A nanobody against a phage Holliday junction resolvase

A phenylalanine stood out on this face of the phage Holliday junction resolvase, in a loop just beyond the N-terminal strand. The site also took in that strand, the end of a helix and the loop that followed it. Structures and outcomes alike were computed rather than measured, so every statement about binding came from a prediction of the interface.

Target sequence: MKKRIEIFYLENDKNLGNPKGSSRPRFSGGGHTYMPAPYVKHKKFVAEQLPDLMIDKPIRLTIEFYFKPSKSWPKHKKESHIGQPHSIKPDIDNLLKTILDAGNNKLWTDDVLISEIRTFKKWDSVARTVLIIEELNNDEQDV

Starting nanobody: EVQLVESGGGVVQPGGSLRLSCVASRISSPIYQMAWYRQTPGNQRDWLATITYSGLTFYADSVKGRFTVSRDNAKNTVYLQMNSLRPEDTALYYCRDNLYDYWGQGTLVTVSS

Predicted complex (target, then binder):
């Protein structure tokens, strides 16, 4: 059975307005690593929208990233981009890392369970991330 | 299996208000994420608003400031308060359980002078 989750973003927010890619860790003066505050805030915001599914079986994951055009764009530019591939920063691998990190110990017990990923990024009138999660039960016998 | 029933639709004048309800039945836990959509003949369903279990709310630009989504988990009910209604808000209004992709049958809203 497929499960569908929509993660929404806040209009007019620099860090929470569209899908955001994972940042590189930074180093403190004590030799410790930490993640930048904007990324931490974004990941927390994403995680708060996720159900506690705790799937412990192999899964197929589809992730759709939808970016809303900048409000500063002319209307015709915004409209012409809706539905088109999103081909600027952030990179899709960084976007994936944010979702996989946010989903650990919430959607699934460990992201090692994710055996298949399909993903894309597109422009849309509504900024959101859509997750489609399917448990992989390949027993062809009726149970 | 989950059953969703919308109600509260009707005929209203421009500038008027309506409150739609979506009651979920045959559930073992509160609806995780409920969305409202509307549809006019010949068009795809348009997303309007979403409310999460924790009460976060999100709105399409076309209804922001006029529509408010809320929920009462004790009654397994989600509401859509529609204010300052316009003729272009005339549509069949649906609720959706996003997690399991269940839809109600819809409730008709007609805004006419």
């Amino acid at each position: 059975m497929k499960k569908r989750i929509e993660i929404f973003y806040l209009e007019n927010d620099k860090n929470l307005g569209n899908p955001k890619g994972s940042s590189r860790p930074r180093f403190s003066g004590g030799g410790h690593t930490y993640m930048p505050a904007p990324y931490v805030k974004h990941k927390k915001f994403v995680a708060e929208q996720l159900p506690d599914l705790m799937i412990d079986k192999p899964i197929r994951l589809t992730i759709e990233f939808y970016f809303k055009p900048s409000k500063s764009w002319p209307k015709h530019k915004k409209e012409s981009h809706i539905g088109q591939p999103h081909s600027i920063k952030p990179d899709i691998d960084n976007l994936l890392k944010t979702i996989l990190d946010a989903g650990n110990n919430k959607l699934w017990t460990d992201d090692v369970l994710i055996s298949e990923i399909r993903t894309f990024k597109k422009w849309d009138s509504v900024a959101r991330t859509v997750l489609i999660i399917e448990e992989l039960n390949n027993d062809e016998q009726d149970v | 299996e989950v059953q969703l029933v919308e109600s509260g639709g009707g005929v209203v004048q421009p500038g008027g208000s309506l409150r739609l309800s979506c009651v979920a039945s045959r559930i073992s836990s509160p609806i995780y994420q409920m969305a409202w959509y509307r549809q006019t003949p010949g068009n795809q369903r348009d997303w309007l608003a979403t409310i999460t279990y924790s009460g976060l709310t999100f709105y399409a630009d076309s209804v922001k400031g006029r529509f408010t989504v809320s929920r009462d988990n004790a009654k397994n009910t989600v509401y859509l308060q529609m204010n300052s209604l316009r003729p272009e808000d005339t549509a069949l209004y649906y609720c959706r359980d996003n997690l399991y992709d269940y839809w109600g049958q819809g409730t008709l809203v007609t805004v006419s002078s």

Residues were numbered sequentially along each chain, not by an antibody scheme. In the starting model, the binder's W47, T50 and F58 gathered around that phenylalanine, target F8. Binder Q33 and the CDR3 loop lay along the target's strand, while binder Y32 met target Q49, L50 and P51 where the helix ended. Each step was made on the incumbent, the best design so far, and judged against it.

The first step combined Y32I in CDR1 with F58R in CDR2, and predicted binding was greatly reduced. Isoleucine still touched target Q49 but could not replace the tyrosine's hydrogen bonds to the Q49 and L50 backbone. Arginine lay against target F8 and V126, the pose shifted, and CDR3 lost hydrogen bonds to the strand. Neither mutation could be blamed alone, and both were dropped.

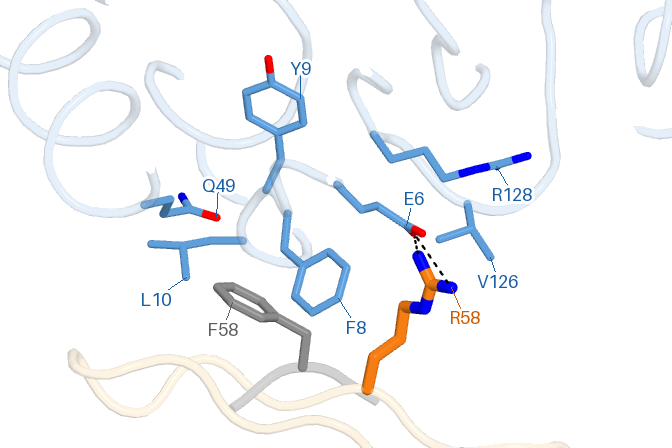
F58R near target F8 and V126, with the old side chain gray, the new one orange and target residues blue. In every panel, a dashed line is a polar contact in that particular model; the text follows the consensus of the predictions, so the two can differ.

L99N, in CDR3, scored far below the incumbent. The backbone hydrogen bond to target R4 survived, but the leucine's packing against target K3 did not, and binder Y32 loosened its hold on the helix end. A short, polar amide was probably a poor substitute for leucine against the hydrocarbon stem of a lysine.

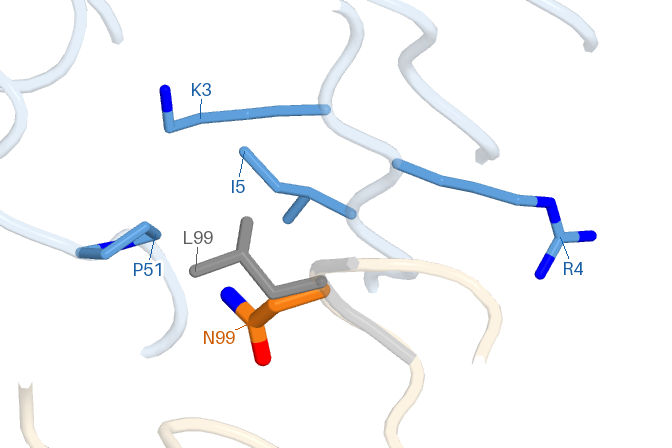
L99N beside target K3, R4 and I5.

S54K, in CDR2, left predicted binding essentially unchanged. The serine had no consistent partner, and the lysine came near the like charge of target K106. A flexible side chain at the rim could presumably tolerate that neighbour, but it offered no advantage and was not kept.

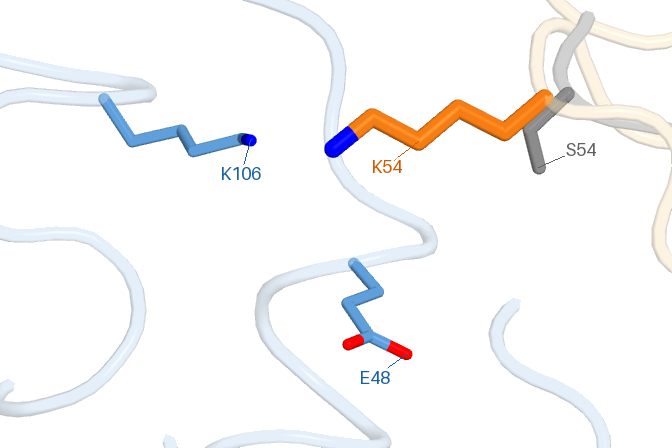
S54K with target E48 and K106.

Y100N, in CDR3, scored about level with the incumbent. The tyrosine had rested on target M1 and K3, whereas asparagine hydrogen-bonded to K3. Trading ring packing for a polar contact appeared to be an even exchange, and the starting design stayed in place.

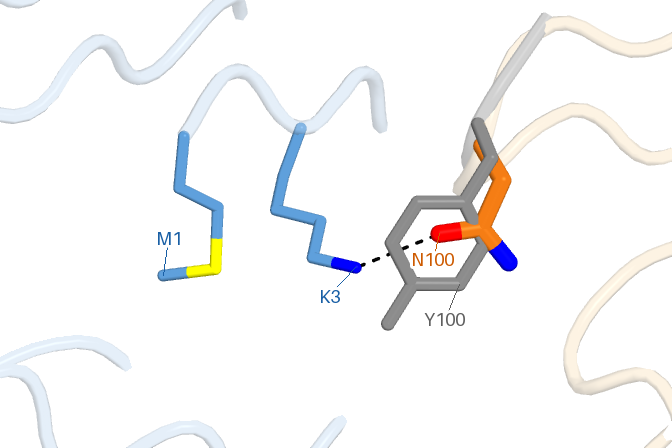
Y100N next to target M1 and K3.

With F58I, predicted binding was reduced. Isoleucine still reached target F8, but the binder's framework W47 came away from target F8 and V126, and binder D61 lost its salt bridge to target K68. Hydrophobicity alone seemed insufficient here; the flat ring may have helped seat the neighbouring framework too.

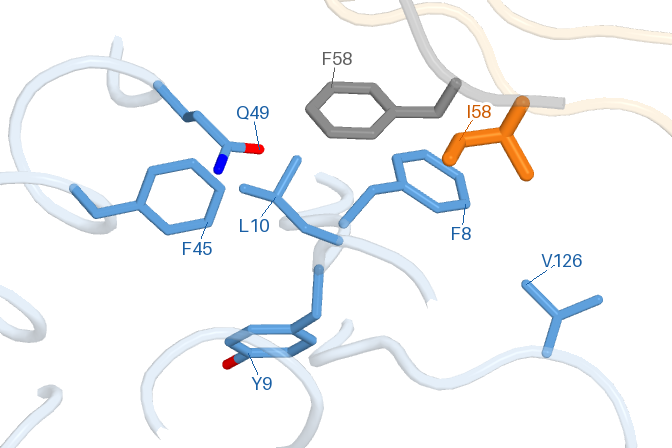
F58I among target F8, F45 and V126.

Q33N, in CDR1, scored below the incumbent. The shorter amide kept the hydrogen bond to the backbone of target E6, yet binder Y32, W47 and D61 lost contacts with target Q49, F8 and K68, respectively. Making the same bond with less reach may have pulled the binder out of position, despite a new contact between its L56 and target F45.

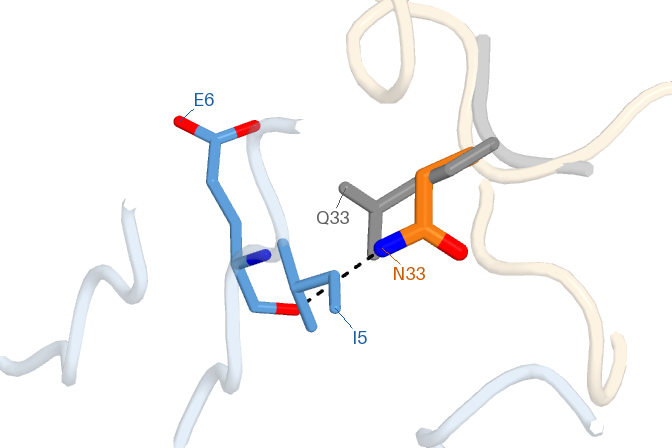
Q33N alongside target I5 and E6.

Y53H, in CDR2, improved predicted binding. The tyrosine had made no lasting contact, while histidine settled against target Q49. The smaller polar ring plausibly fitted better at the end of the helix, and this design became the incumbent.

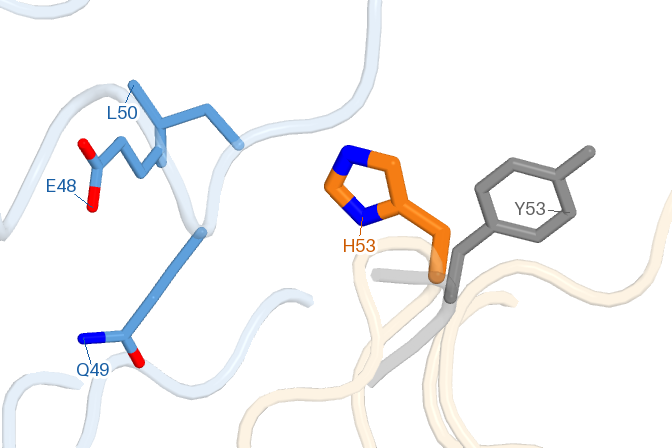
Y53H near target E48, Q49 and L50.

The next step paired I31L in CDR1 with Y100D in CDR3 and scored above the incumbent. Aspartate replaced the tyrosine's packing on target K3 with a salt bridge, and binder Q33 gained packing against target E6. Neither residue at position 31 touched the target consistently. The charge pair was the most visible explanation, but this step could not separate the mutations. Both were carried forward with H53.

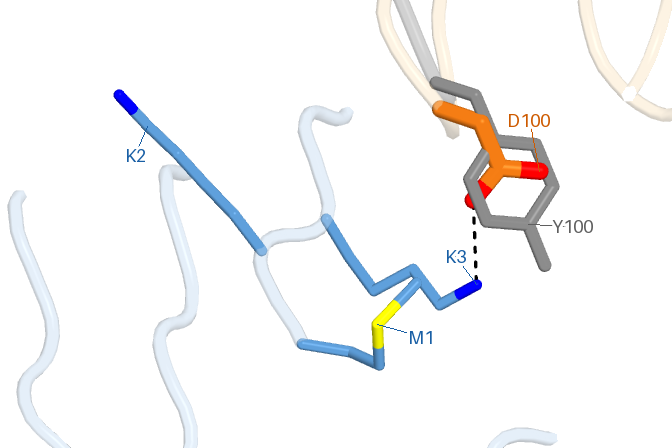
Y100D with target M1, K2 and K3.

Q33F together with N98Y, in CDR3, sharply reduced predicted binding. Both original amides had hydrogen-bonded to target E6, the glutamine through that residue's backbone. The mutant could not be placed reliably on the target, so there were no new contacts to interpret. Two bulky rings may simply have crowded a polar stretch of the interface.

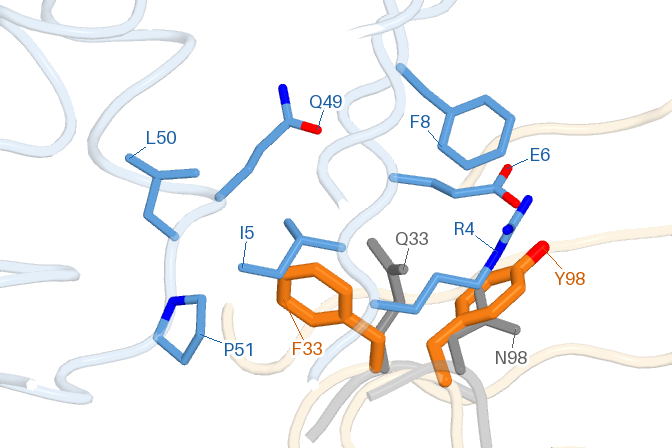
Q33F and N98Y around target R4, I5 and E6.

S54K came up again on the updated incumbent, and predicted binding was about the same. Serine had only grazed target E48, and lysine once more approached target K106. There was apparently little to lose and nothing to gain, so serine stayed.

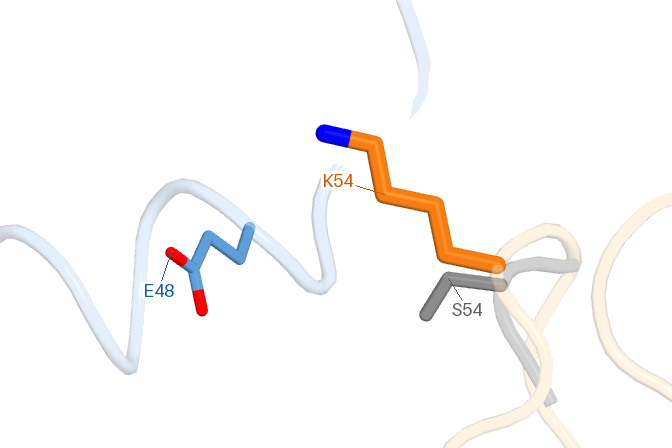
S54K beside target E48.

T50S with F58G, both in CDR2, scored below the incumbent. By now the binder's F58 spanned target F8, F45 and Q49, whereas glycine scarcely reached F8. Serine kept the contact with target F8 and added a hydrogen bond to target E6, but binder N98 lost its own bond to E6, and the salt bridge to target K68 broke. Binder L56 picked up some of the packing. Losing the ring was the likelier cause, although T50S was not tested alone.

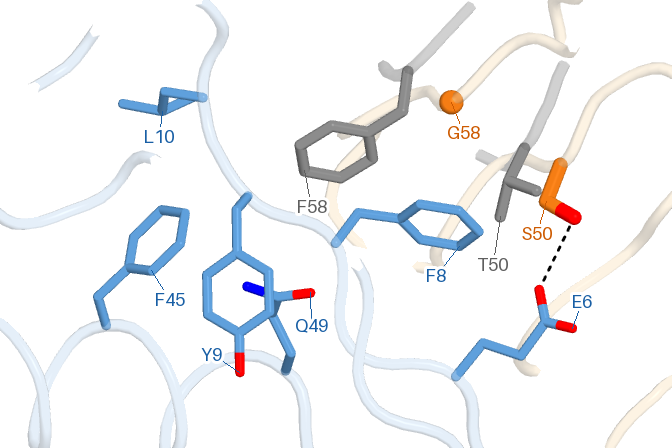
F58G and T50S with target E6, F8 and F45.

Predicted binding fell steeply when Y32K was combined with L99I. Lysine touched target P51 but gave up the tyrosine's backbone hydrogen bonds and its packing on target L50. Isoleucine retained the leucine's contacts with target K3, R4 and I5. The visible losses were at position 32, though a cost from placing a beta-branched residue against the strand could not be excluded.

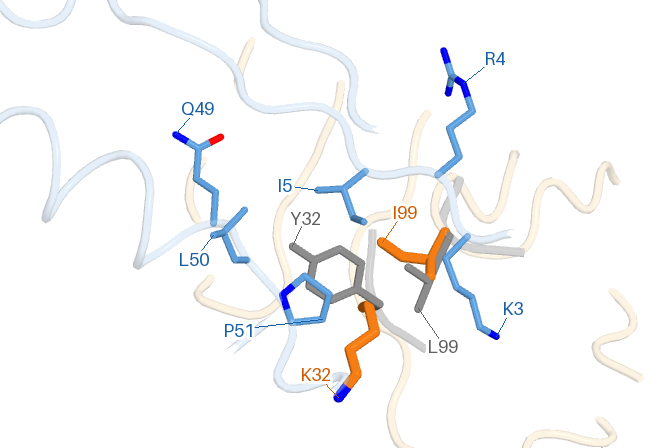
L99I and Y32K near target K3, I5, L50 and P51.

F58N scored far below the incumbent. Asparagine stayed on target F8 but no longer reached F45 or Q49. Binder W47 also left target F8, as it had with F58I, and binder N98 lost its hydrogen bond to target E6. New packing by binder T52 and L56 did not make up the difference, suggesting that this aromatic patch needed a broad nonpolar partner.

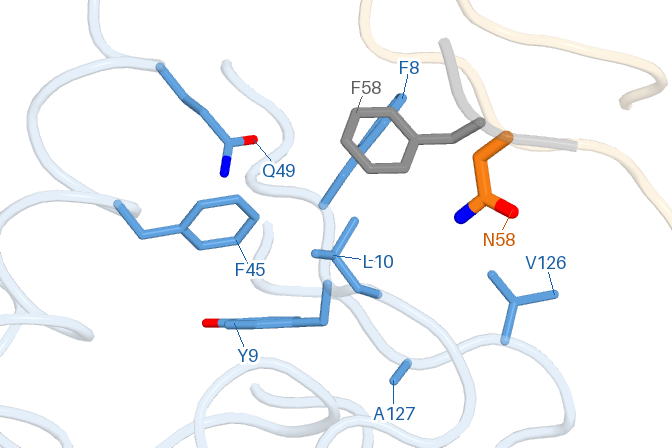
F58N among target F8, F45 and Q49.

Combining Y32H with F58G reduced predicted binding. Histidine kept only the contact with target P51, without the tyrosine's hydrogen bonds, and glycine again made little contact with target F8. Binder L56 packed against target F45 and Q49, perhaps cushioning the loss of the ring. Both mutations removed contacts, so their shares of the cost were unclear.

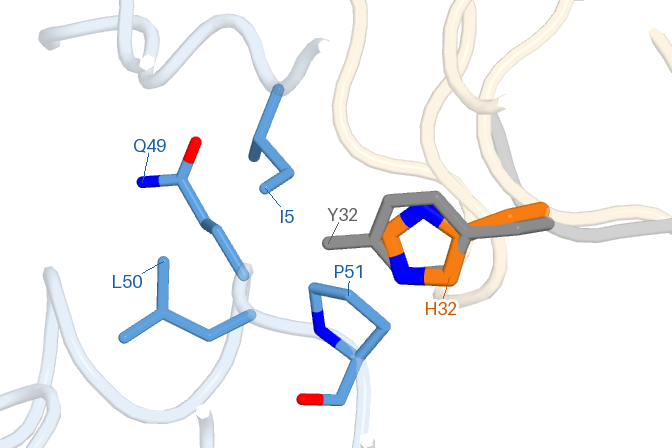
Y32H beside target Q49, L50 and P51.

D100V made no appreciable difference to predicted binding. The salt bridge to target K3 disappeared, and valine only brushed the lysine. This suggested that the charge pair was worth little, as is common near solvent, and that I31L might have contributed to the earlier gain. The incumbent kept its aspartate.

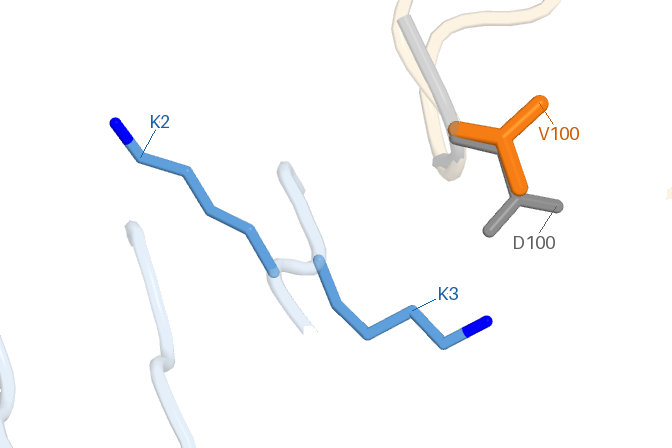
D100V next to target K2 and K3.

With L99E, predicted binding was greatly reduced. Glutamate preserved the backbone bond to target R4 and the contact with K3, but lost the leucine's packing on target I5. Even with basic residues nearby, a carboxylate was probably costly to bury beside that isoleucine. As with L99N, backbone pairing alone did not seem to be enough.

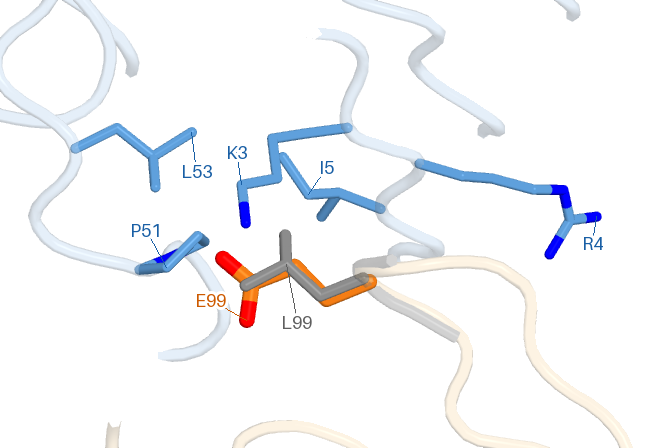
L99E with target K3, R4 and I5.

Q33Y came in far below the incumbent. The tyrosine left target E6, packed against I5, Q49 and P51, and hydrogen-bonded to the Q49 backbone, while binder Y32 lost its own bond there. The new contacts apparently competed with a neighbour and could not replace the glutamine's attachment to the strand.

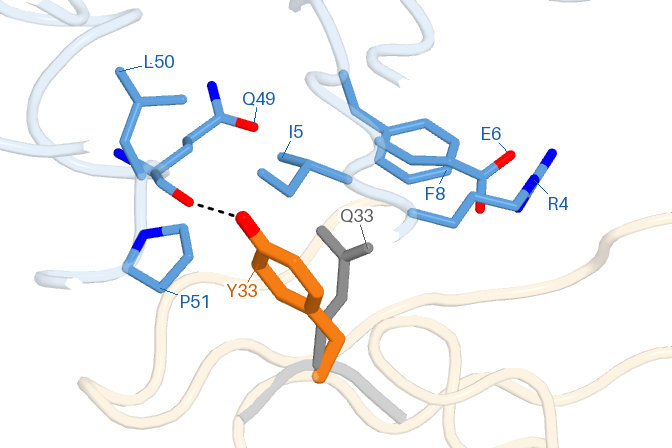
Q33Y among target I5, E6, Q49 and P51.

S29F and Y32S, both in CDR1, together improved predicted binding and were kept. Neither new residue made a stable target contact, the tyrosine's interactions vanished, and binder R96 and N98 lost contacts with the strand. However, binder H53 spread onto target L50 and P51, and binder S54 hydrogen-bonded to the backbone of target E48. Removing the large ring may have let CDR2 settle onto the helix end. The earlier replacements at position 32 had all been larger than serine and paired with changes at sensitive positions, which could explain the contrast. A contribution from F29 remained possible.

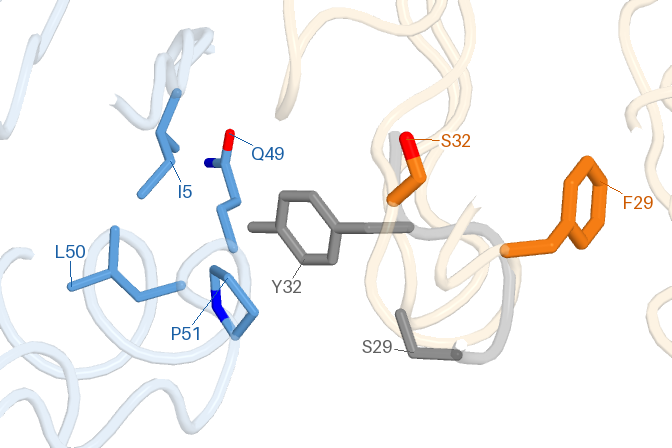
Y32S and S29F near target Q49, L50 and P51.

That design was the best overall. It carried S29F, I31L, Y32S, Y53H and Y100D and scored far above the start, with a confidently predicted interface in which binder L31 rested on target P51.

Final nanobody: EVQLVESGGGVVQPGGSLRLSCVASRISFPLSQMAWYRQTPGNQRDWLATITHSGLTFYADSVKGRFTVSRDNAKNTVYLQMNSLRPEDTALYYCRDNLDDYWGQGTLVTVSS

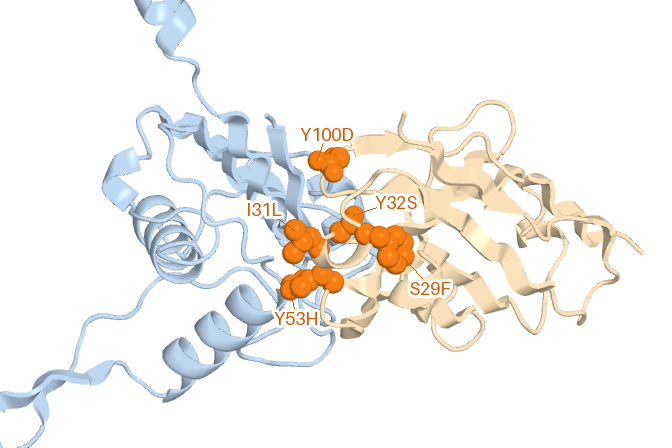
The final complex, with the target pale blue, the binder pale orange and side chains that differ from the start as orange spheres.

Taken together, the predictions favored a binder with three anchors: phenylalanine at 58, covering target F8 and F45 with W47 and T50 alongside; glutamine at 33, long enough to bond comfortably to the target's E6 backbone; and leucine at 99, pairing with the R4 backbone while packing on target K3 and I5. At the target's helix end they favored histidine at binder position 53, with a small serine at 32 in the company of F29 and L31. The framework's D61 and K64 retained salt bridges to target K68 and E11, though neither was mutated. Binder position 100 accepted varied chemistry, and 54 tolerated lysine when tried. The changes to avoid, by these predictions, were removing the ring at 58, shortening the side chain or adding an aromatic at 33, and putting a polar or charged residue at 99.